Biochemist: What is the target, and where is the binding site?

Structural biologist: It is a cupin domain-containing protein from Alphaproteobacteria. The site lies mostly on beta strands, with some adjoining loops, and mixes charged and hydrophobic side chains. Every structure and binding change here comes from computer prediction, not laboratory measurement.

Biochemist: The target sequence is: MVVASRSGAKLNMNIAALKEKLAADGFREIDVLEWEADRFNETHSHPYTARAYILSGTLTVDCGTEATTCGKGDEFTLEPNIPHTERAGPEGVKFVFGIKR

The starting binder, a nanobody, is: QVKLEESGGGLVQAGGSLRLSCAASERTFSNYAMAWFRQAPGAEREFVAVIRLNDGSTYYADSVKGRFTISRDNAKVTVYLQMNNLKREDTAVYFCAVNILGSLSPSEELYDYWGQGTQVTVSS

Computed backbone of the complex, before any changes:
């Protein structure tokens, strides 16, 4: 199962369009979030699918055996109940985020 | 890991006030959101209020707007809930919770760490 993925094609960075895409795909709690430079979230998991579109900066998600770094224009999707860490890059990260059951 | 300890609950007469506190063990969470939820006997847990720690933005449940105020003291790593004009319907166990994403969400599923709760009882 893909734990975290980087889109091969860069997405349209229009926030309204990205929110509509998340909603059309069944995601909820859609919001635009910004994390400070080098923020590190220790290992955790959650019972929902998380999806994010990176608007600026970078986000690295490490699932133990693999780590994926996403930058501007990339999509990240994490399946439920996968233990992982998250780290914002040296310029922070801004992203559109949603969850799906 | 974030450990949360609530305090300030107790018995109060209707129309009275209480201030709840939630102290967090983790000092590096300036862009977390912290919230209060409550659960009355036999009911599902419901959202009360949330504050984003880095900018102080807040969001309140309609049932408590104008009566409750959520605030923060980042130096003490503590969030407060000032509850005024308390009503019998406010009787519940009040839980503090942390959303590491930092979204101002009423959905409990987005909250990663939870306290054990503190009882608030409003007598008529």
């Amino acid at each position: 199962m893909v734990v975290a993925s980087r889109s091969g094609a860069k997405l349209n960075m229009n926030i309204a369009a990205l929110k509509e895409k998340l909603a059309a795909d069944g995601f909820r709690e859609i919001d635009v979030l910004e994390w400070e430079a080098d923020r590190f979230n220790e290992t955790h998991s959650h019972p929902y699918t998380a999806r994010a579109y990176i608007l600026s900066g970078t986000l690295t998600v490490d699932c133990g055996t693999e780590a994926t770094t996403c930058g501007k224009g990339d999509e990240f999707t994490l399946e439920p109940n996968i233990p992982h860490t998250e780290r914002a890059g040296p310029e922070g990260v801004k992203f559109v985020f949603g969850i799906k059951r | 890991q974030v450990k949360l300890e609530e305090s300030g609950g107790g018995l109060v007469q209707a129309g009275g006030s209480l201030r709840l506190s939630c102290a967090a063990s983790e000092r590096t969470f300036s862009n977390y959101a912290m919230a209060w939820f409550r659960q009355a006997p036999g009911a599902e847990r419901e959202f009360v209020a949330v504050i984003r720690l880095n900018d102080g933005s807040t969001y309140y449940a309609d049932s408590v707007k104008g009566r409750f105020t959520i605030s923060r003291d980042n130096a003490k790593v503590t969030v407060y809930l000032q509850m005024n004009n308390l009503k019998r319907e406010d009787t519940a166990v009040y839980f503090c919770a942390v959303n590491i994403l930092g979204s101002l969400s009423p959905s409990e599923e987005l909250y990663d760490y939870w306290g054990q709760g503190t009882q608030v009882t409003v007598s008529s």

How does it sit on the target?

Structural biologist: Numbering sequentially along each chain, the binder's CDR1 meets target W35, E36 and R39. In CDR3, L101 rests against target W35 and F97, L110 against target E29, Y48 and I99, and E109 pairs with target R101. Each step modifies the parent sequence, meaning the best design so far.

Biochemist: Should the binder's S to H at positions 105 and 107 bind worse than the parent sequence?

Structural biologist: Yes, it is predicted to bind worse. Both CDR3 serines touch target E29, S105 through a hydrogen bond. The variant has no reliable pose, so crowding by the larger rings is only a guess.

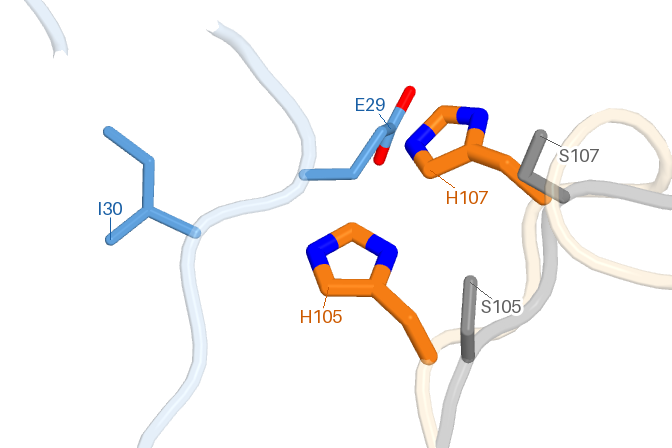
S to H at binder positions 105 and 107 near target E29 and I30, with old side chains gray, new ones orange and target residues blue. Dashes in these pictures mark polar contacts in a single prediction; a bond that most other predictions lack is treated as absent in the text.

Biochemist: How would binding shift with N to D at position 31 and L to R at position 110?

Structural biologist: It is predicted to weaken. Binder N31 lies against target W35, E36 and R39, and L110 covers a largely hydrophobic patch. Both swaps introduce charge, but without a dependable pose I cannot separate their effects.

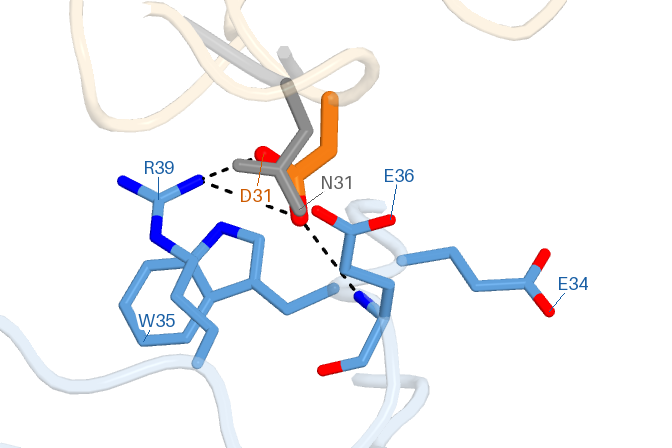
N to D at binder position 31, with target E34, W35, E36 and R39.

Biochemist: Is L to H at position 110, alone, expected to enhance or reduce affinity?

Structural biologist: It is expected to reduce it. The binder's placement becomes uncertain. A polar ring probably suits target Y48 and I99 less well than leucine does.

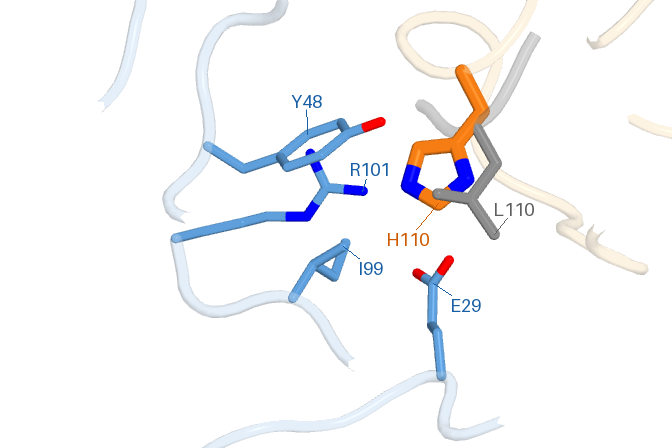
L to H at binder position 110, with target E29, Y48, I99 and R101.

Biochemist: Are S to H at position 105 and L to V at position 110 likely to hurt?

Structural biologist: Yes, the predicted loss is large, and no convincing pose emerges. Valine stays hydrophobic but may not reach target Y48 and I99, while histidine replaces a hydrogen-bond partner of target E29. Either could be responsible.

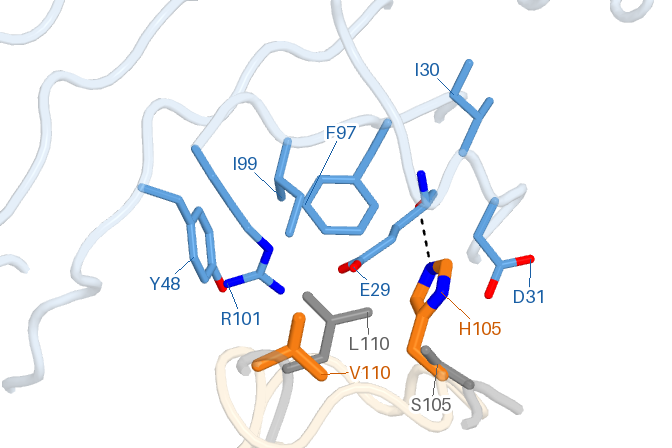
L to V at binder position 110 and S to H at position 105, with target residues including E29, Y48 and I99.

Biochemist: Should S to A at position 105 bind worse than the parent sequence?

Structural biologist: No, about the same by prediction, so it is not adopted. Alanine gives up the hydrogen bond to target E29 but still rests against it, suggesting the hydroxyl is dispensable.

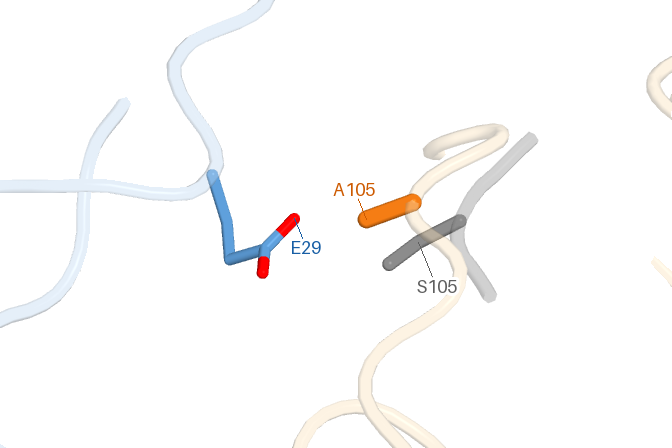
S to A at binder position 105, beside target E29.

Biochemist: How would binding shift with N to E at position 31 and E to D at position 109?

Structural biologist: It is predicted to strengthen, and both swaps enter the parent sequence. Binder E31 forms a salt bridge with target R39 and a hydrogen bond to the E36 backbone, though it sits near E36's like charge. The shorter D109 loses its packing against target I99 and R101 but keeps the salt bridge, and binder S107 gains a hydrogen bond to R101. Neither swap can take sole credit.

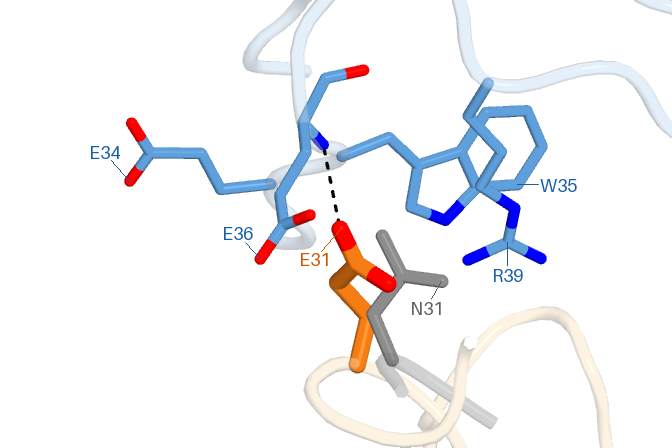
N to E at binder position 31, with target E34, W35, E36 and R39.

Biochemist: Are S to Y at position 107 and L to K at position 110 expected to enhance or reduce affinity?

Structural biologist: They are expected to reduce it sharply, and the pose is unresolved. Binder S107 bonds to target E29 and R101, an arrangement a bulky tyrosine may not reproduce. Lysine also brings charge to the patch that leucine covers.

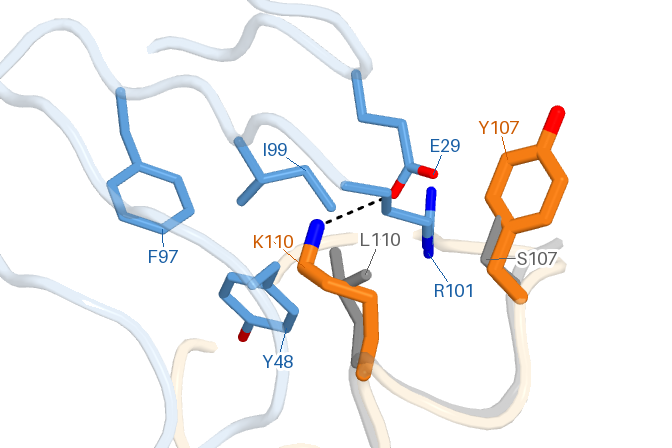
L to K at binder position 110 and S to Y at position 107, with target E29, Y48, F97, I99 and R101.

Biochemist: Are S to A at position 105 and P to T at position 106 likely to hurt?

Structural biologist: No, they are predicted to help, and both are kept. Proline only grazes target E29, whereas threonine, which offers a backbone NH and a hydroxyl, bonds to it through backbone and side chain. Binder S107 adds a backbone bond there too, although Y32 leaves target R39. A105 now hardly reaches E29 and was neutral in an earlier background, so I infer that threonine drives the gain.

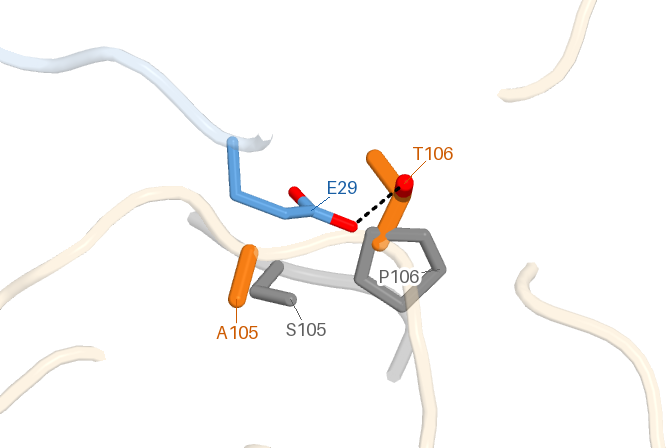
P to T at binder position 106 and S to A at position 105, beside target E29.

Biochemist: Should E to D at position 31 with L to P at position 101 bind worse than the parent sequence?

Structural biologist: Yes, far worse in the prediction. Binder D31 loses the salt bridge to target R39 while staying near the negative E36. Proline keeps the backbone bond to target W35 but loses leucine's packing against W35 and F97. Both losses could matter.

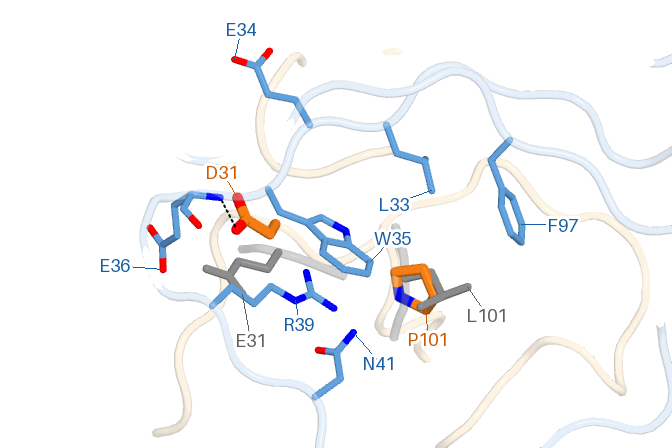
E to D at binder position 31 and L to P at position 101, with target residues including W35, E36, R39 and F97.

Biochemist: How would binding shift with L to F at position 101 and L to Y at position 104?

Structural biologist: Predicted binding weakens greatly, with no trustworthy pose. Binder L101 fits against target W35 and F97, and L104's backbone bonds to target D31. Two bulkier rings may disturb that close approach.

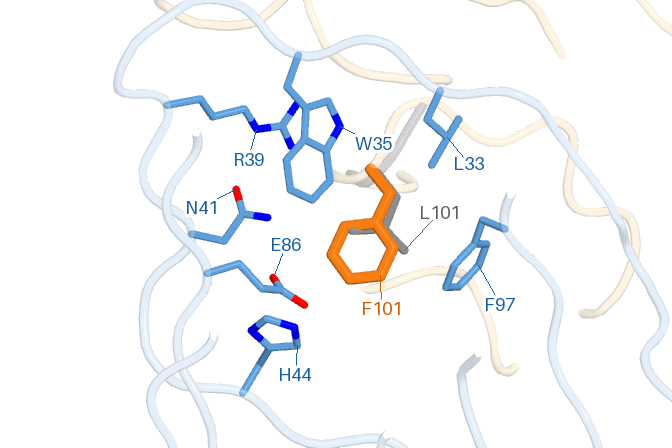
L to F at binder position 101, with target residues including L33, W35 and F97.

Biochemist: Are Y to I at position 32 and S to D at position 103 expected to enhance or reduce affinity?

Structural biologist: They are expected to reduce it greatly, and the binder sits differently. Binder position 32 has no consistent target contact before or after. S103 brushes target E29, D31 and L33, while aspartate holds on to nothing. Repulsion from those two acids is plausible, but so is a reshaped CDR1.

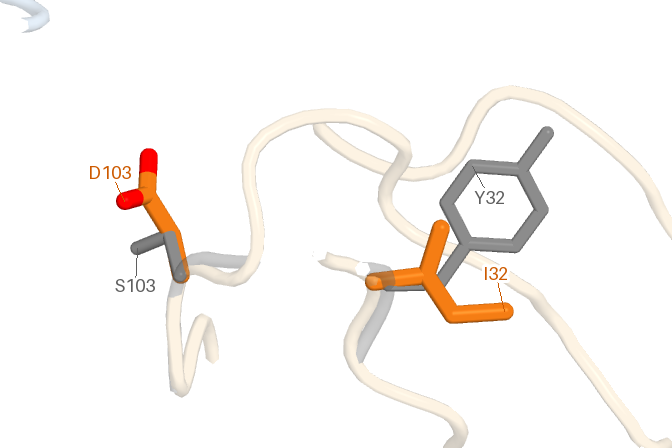
S to D at binder position 103 and Y to I at position 32, with the old binder laid onto the new pose and no target residue close enough to draw.

Biochemist: Are I to W at position 100 and S to I at position 103 likely to hurt?

Structural biologist: Yes, the prediction says they do. Tryptophan keeps the backbone bond to target R39 and adds packing on R39, N41 and H44, while isoleucine reaches target L33 and F97. Binder E31 stops packing against R39, but the contacts do not really explain the decline.

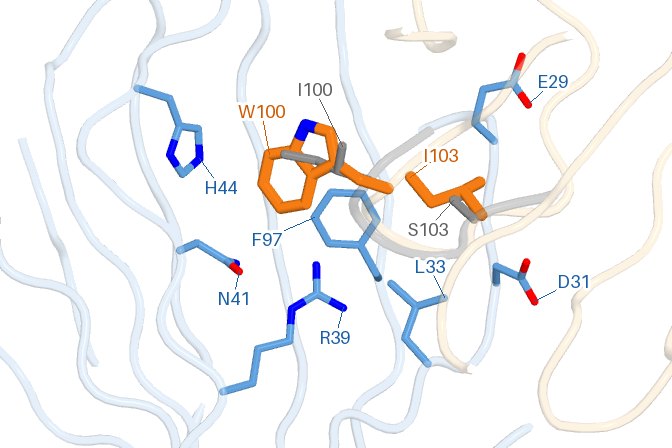
I to W at binder position 100 and S to I at position 103, with target residues including L33, R39, N41, H44 and F97.

Biochemist: Should E to N at position 31 bind worse than the parent sequence?

Structural biologist: No, it is predicted to bind better, so the original asparagine returns to the parent sequence. It gives up the salt bridge to target R39 and bonds to the target E34 backbone. Binder F29 now lies against target R39 and F40, and S30 gains a backbone bond to target E36. Removing a negative charge beside E36 may let CDR1 settle better.

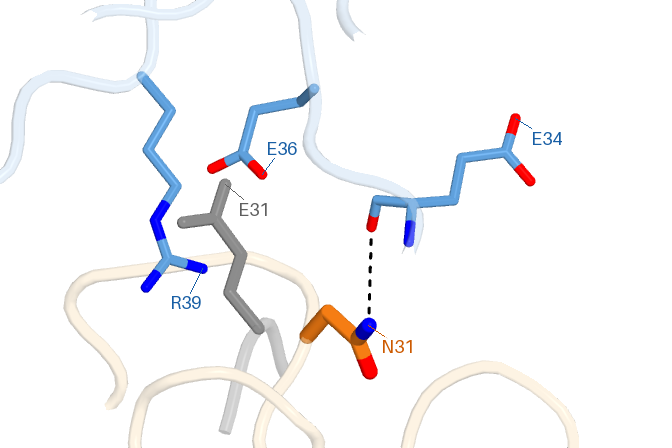
E to N at binder position 31, with target E34, E36 and R39.

Biochemist: How would binding shift with D to T at position 109?

Structural biologist: It is predicted to weaken greatly. The salt bridge to target R101 becomes just a hydrogen bond. Binder S107 also loses a bond to target E29, and S30 loses its hold on target E36, suggesting the charge pair steadies the wider interface.

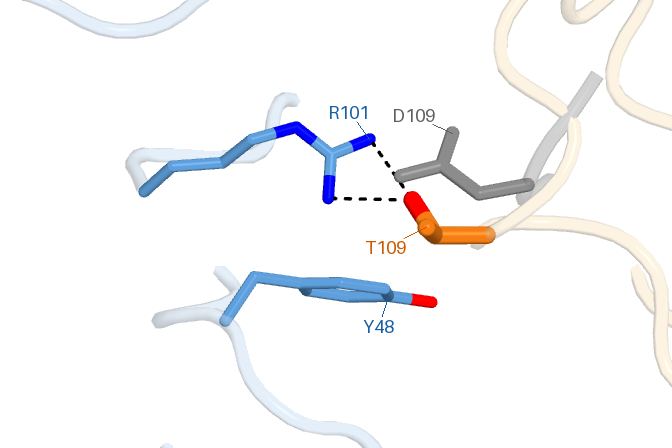
D to T at binder position 109, with target Y48 and R101.

Biochemist: Is L to D at position 110 expected to enhance or reduce affinity?

Structural biologist: A large reduction is expected, with no settled pose. Aspartate probably fails to cover target Y48 and I99, and it would put a negative charge near target E29.

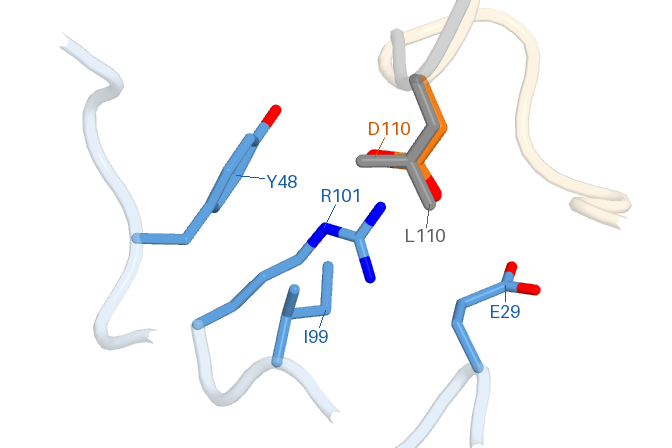
L to D at binder position 110, laid onto the earlier design's pose, with target E29, Y48, I99 and R101.

Biochemist: Are L to I at position 104 and L to M at position 110 likely to hurt?

Structural biologist: Yes, they are predicted to. Isoleucine preserves the backbone bond to target D31, and methionine still covers target Y48 and I99 but misses E29. Binder S103 gains packing on target D31 and L33, yet F29 leaves target R39 and F40, and S30 loses its backbone bond to target E36. Even conservative swaps in CDR3 seem to unsettle CDR1.

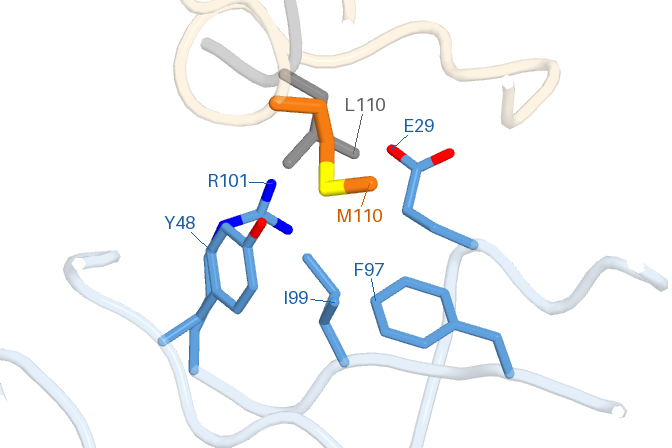
L to M at binder position 110, with target E29, Y48, F97, I99 and R101.

Biochemist: Should S to V at position 103 with L to R at position 110 bind worse than the parent sequence?

Structural biologist: Yes, far worse by prediction. Valine meets target L33, and arginine makes a salt bridge to target E29 and a hydrogen bond to Y48. However, the pose shifts. Despite new contacts around target N41, E42 and H44, binder S30 loses target E36 and binder R52 loses its salt bridge to target D31. Those losses may outweigh the gains.

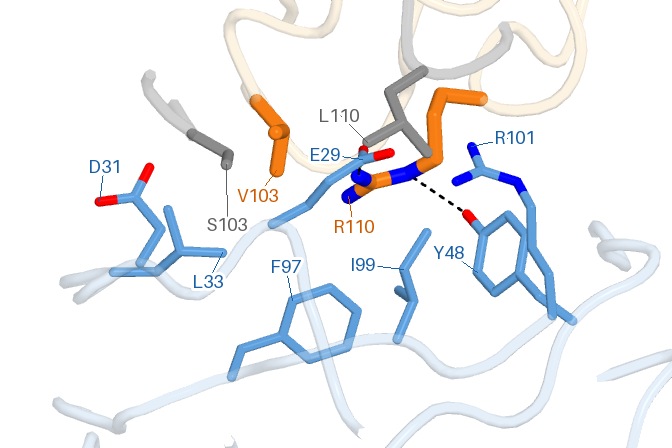
L to R at binder position 110 and S to V at position 103, with target residues including E29, D31, L33, Y48 and I99.

Biochemist: How would binding shift with S to Y at position 30 and D to T at position 109?

Structural biologist: Predicted binding falls steeply. Tyrosine merely leans on target E36 where serine made hydrogen bonds, and threonine again forfeits the salt bridge to target R101. Binder F29's packing and an S107 bond to target E29 also go. The threonine swap was very costly alone, so tyrosine's share is unclear.

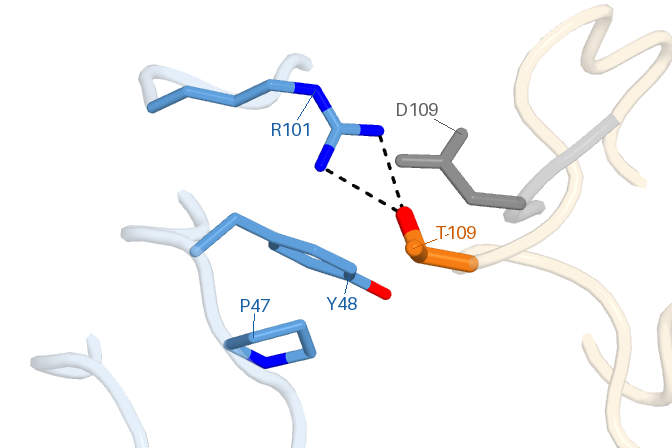
D to T at binder position 109, with target P47, Y48 and R101.

Biochemist: Which design comes out best overall?

Structural biologist: The one with S to A at position 105, P to T at position 106 and E to D at position 109. It is predicted to bind far better than the start, with moderate confidence in its interface.

Its sequence is: QVKLEESGGGLVQAGGSLRLSCAASERTFSNYAMAWFRQAPGAEREFVAVIRLNDGSTYYADSVKGRFTISRDNAKVTVYLQMNNLKREDTAVYFCAVNILGSLATSEDLYDYWGQGTQVTVSS

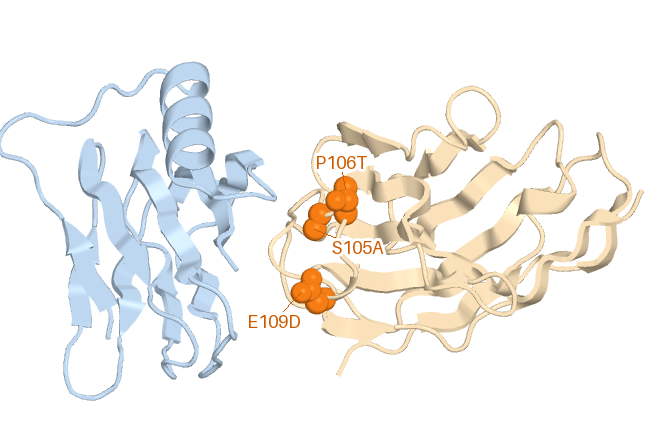
The final complex, with the target pale blue, the binder pale orange and side chains that differ from the start as orange spheres.

Biochemist: So what does this target want from a binder?

Structural biologist: In CDR3, the predictions favor small hydrogen-bonding residues, T106 and S107, at target E29, and an acid at binder position 109 facing target R101. They favor leucine at binder position 110 against target Y48 and I99, and at position 101 against target W35 and F97, though that one never changes alone. Binder positions 100, 101 and 104 supply backbone bonds, while position 105 tolerates alanine.

In CDR1, the favored arrangement has F29 against target R39 and F40, S30 bonded to target E36, and neutral asparagine rather than glutamate at position 31. In CDR2, R52 pairs with target D31.

The predictions argue against replacing binder L110, removing the charge at position 109, or adding bulky rings to CDR3, although those rings mostly come in paired swaps. An extra contact or salt bridge is not enough if the rest of the interface loosens.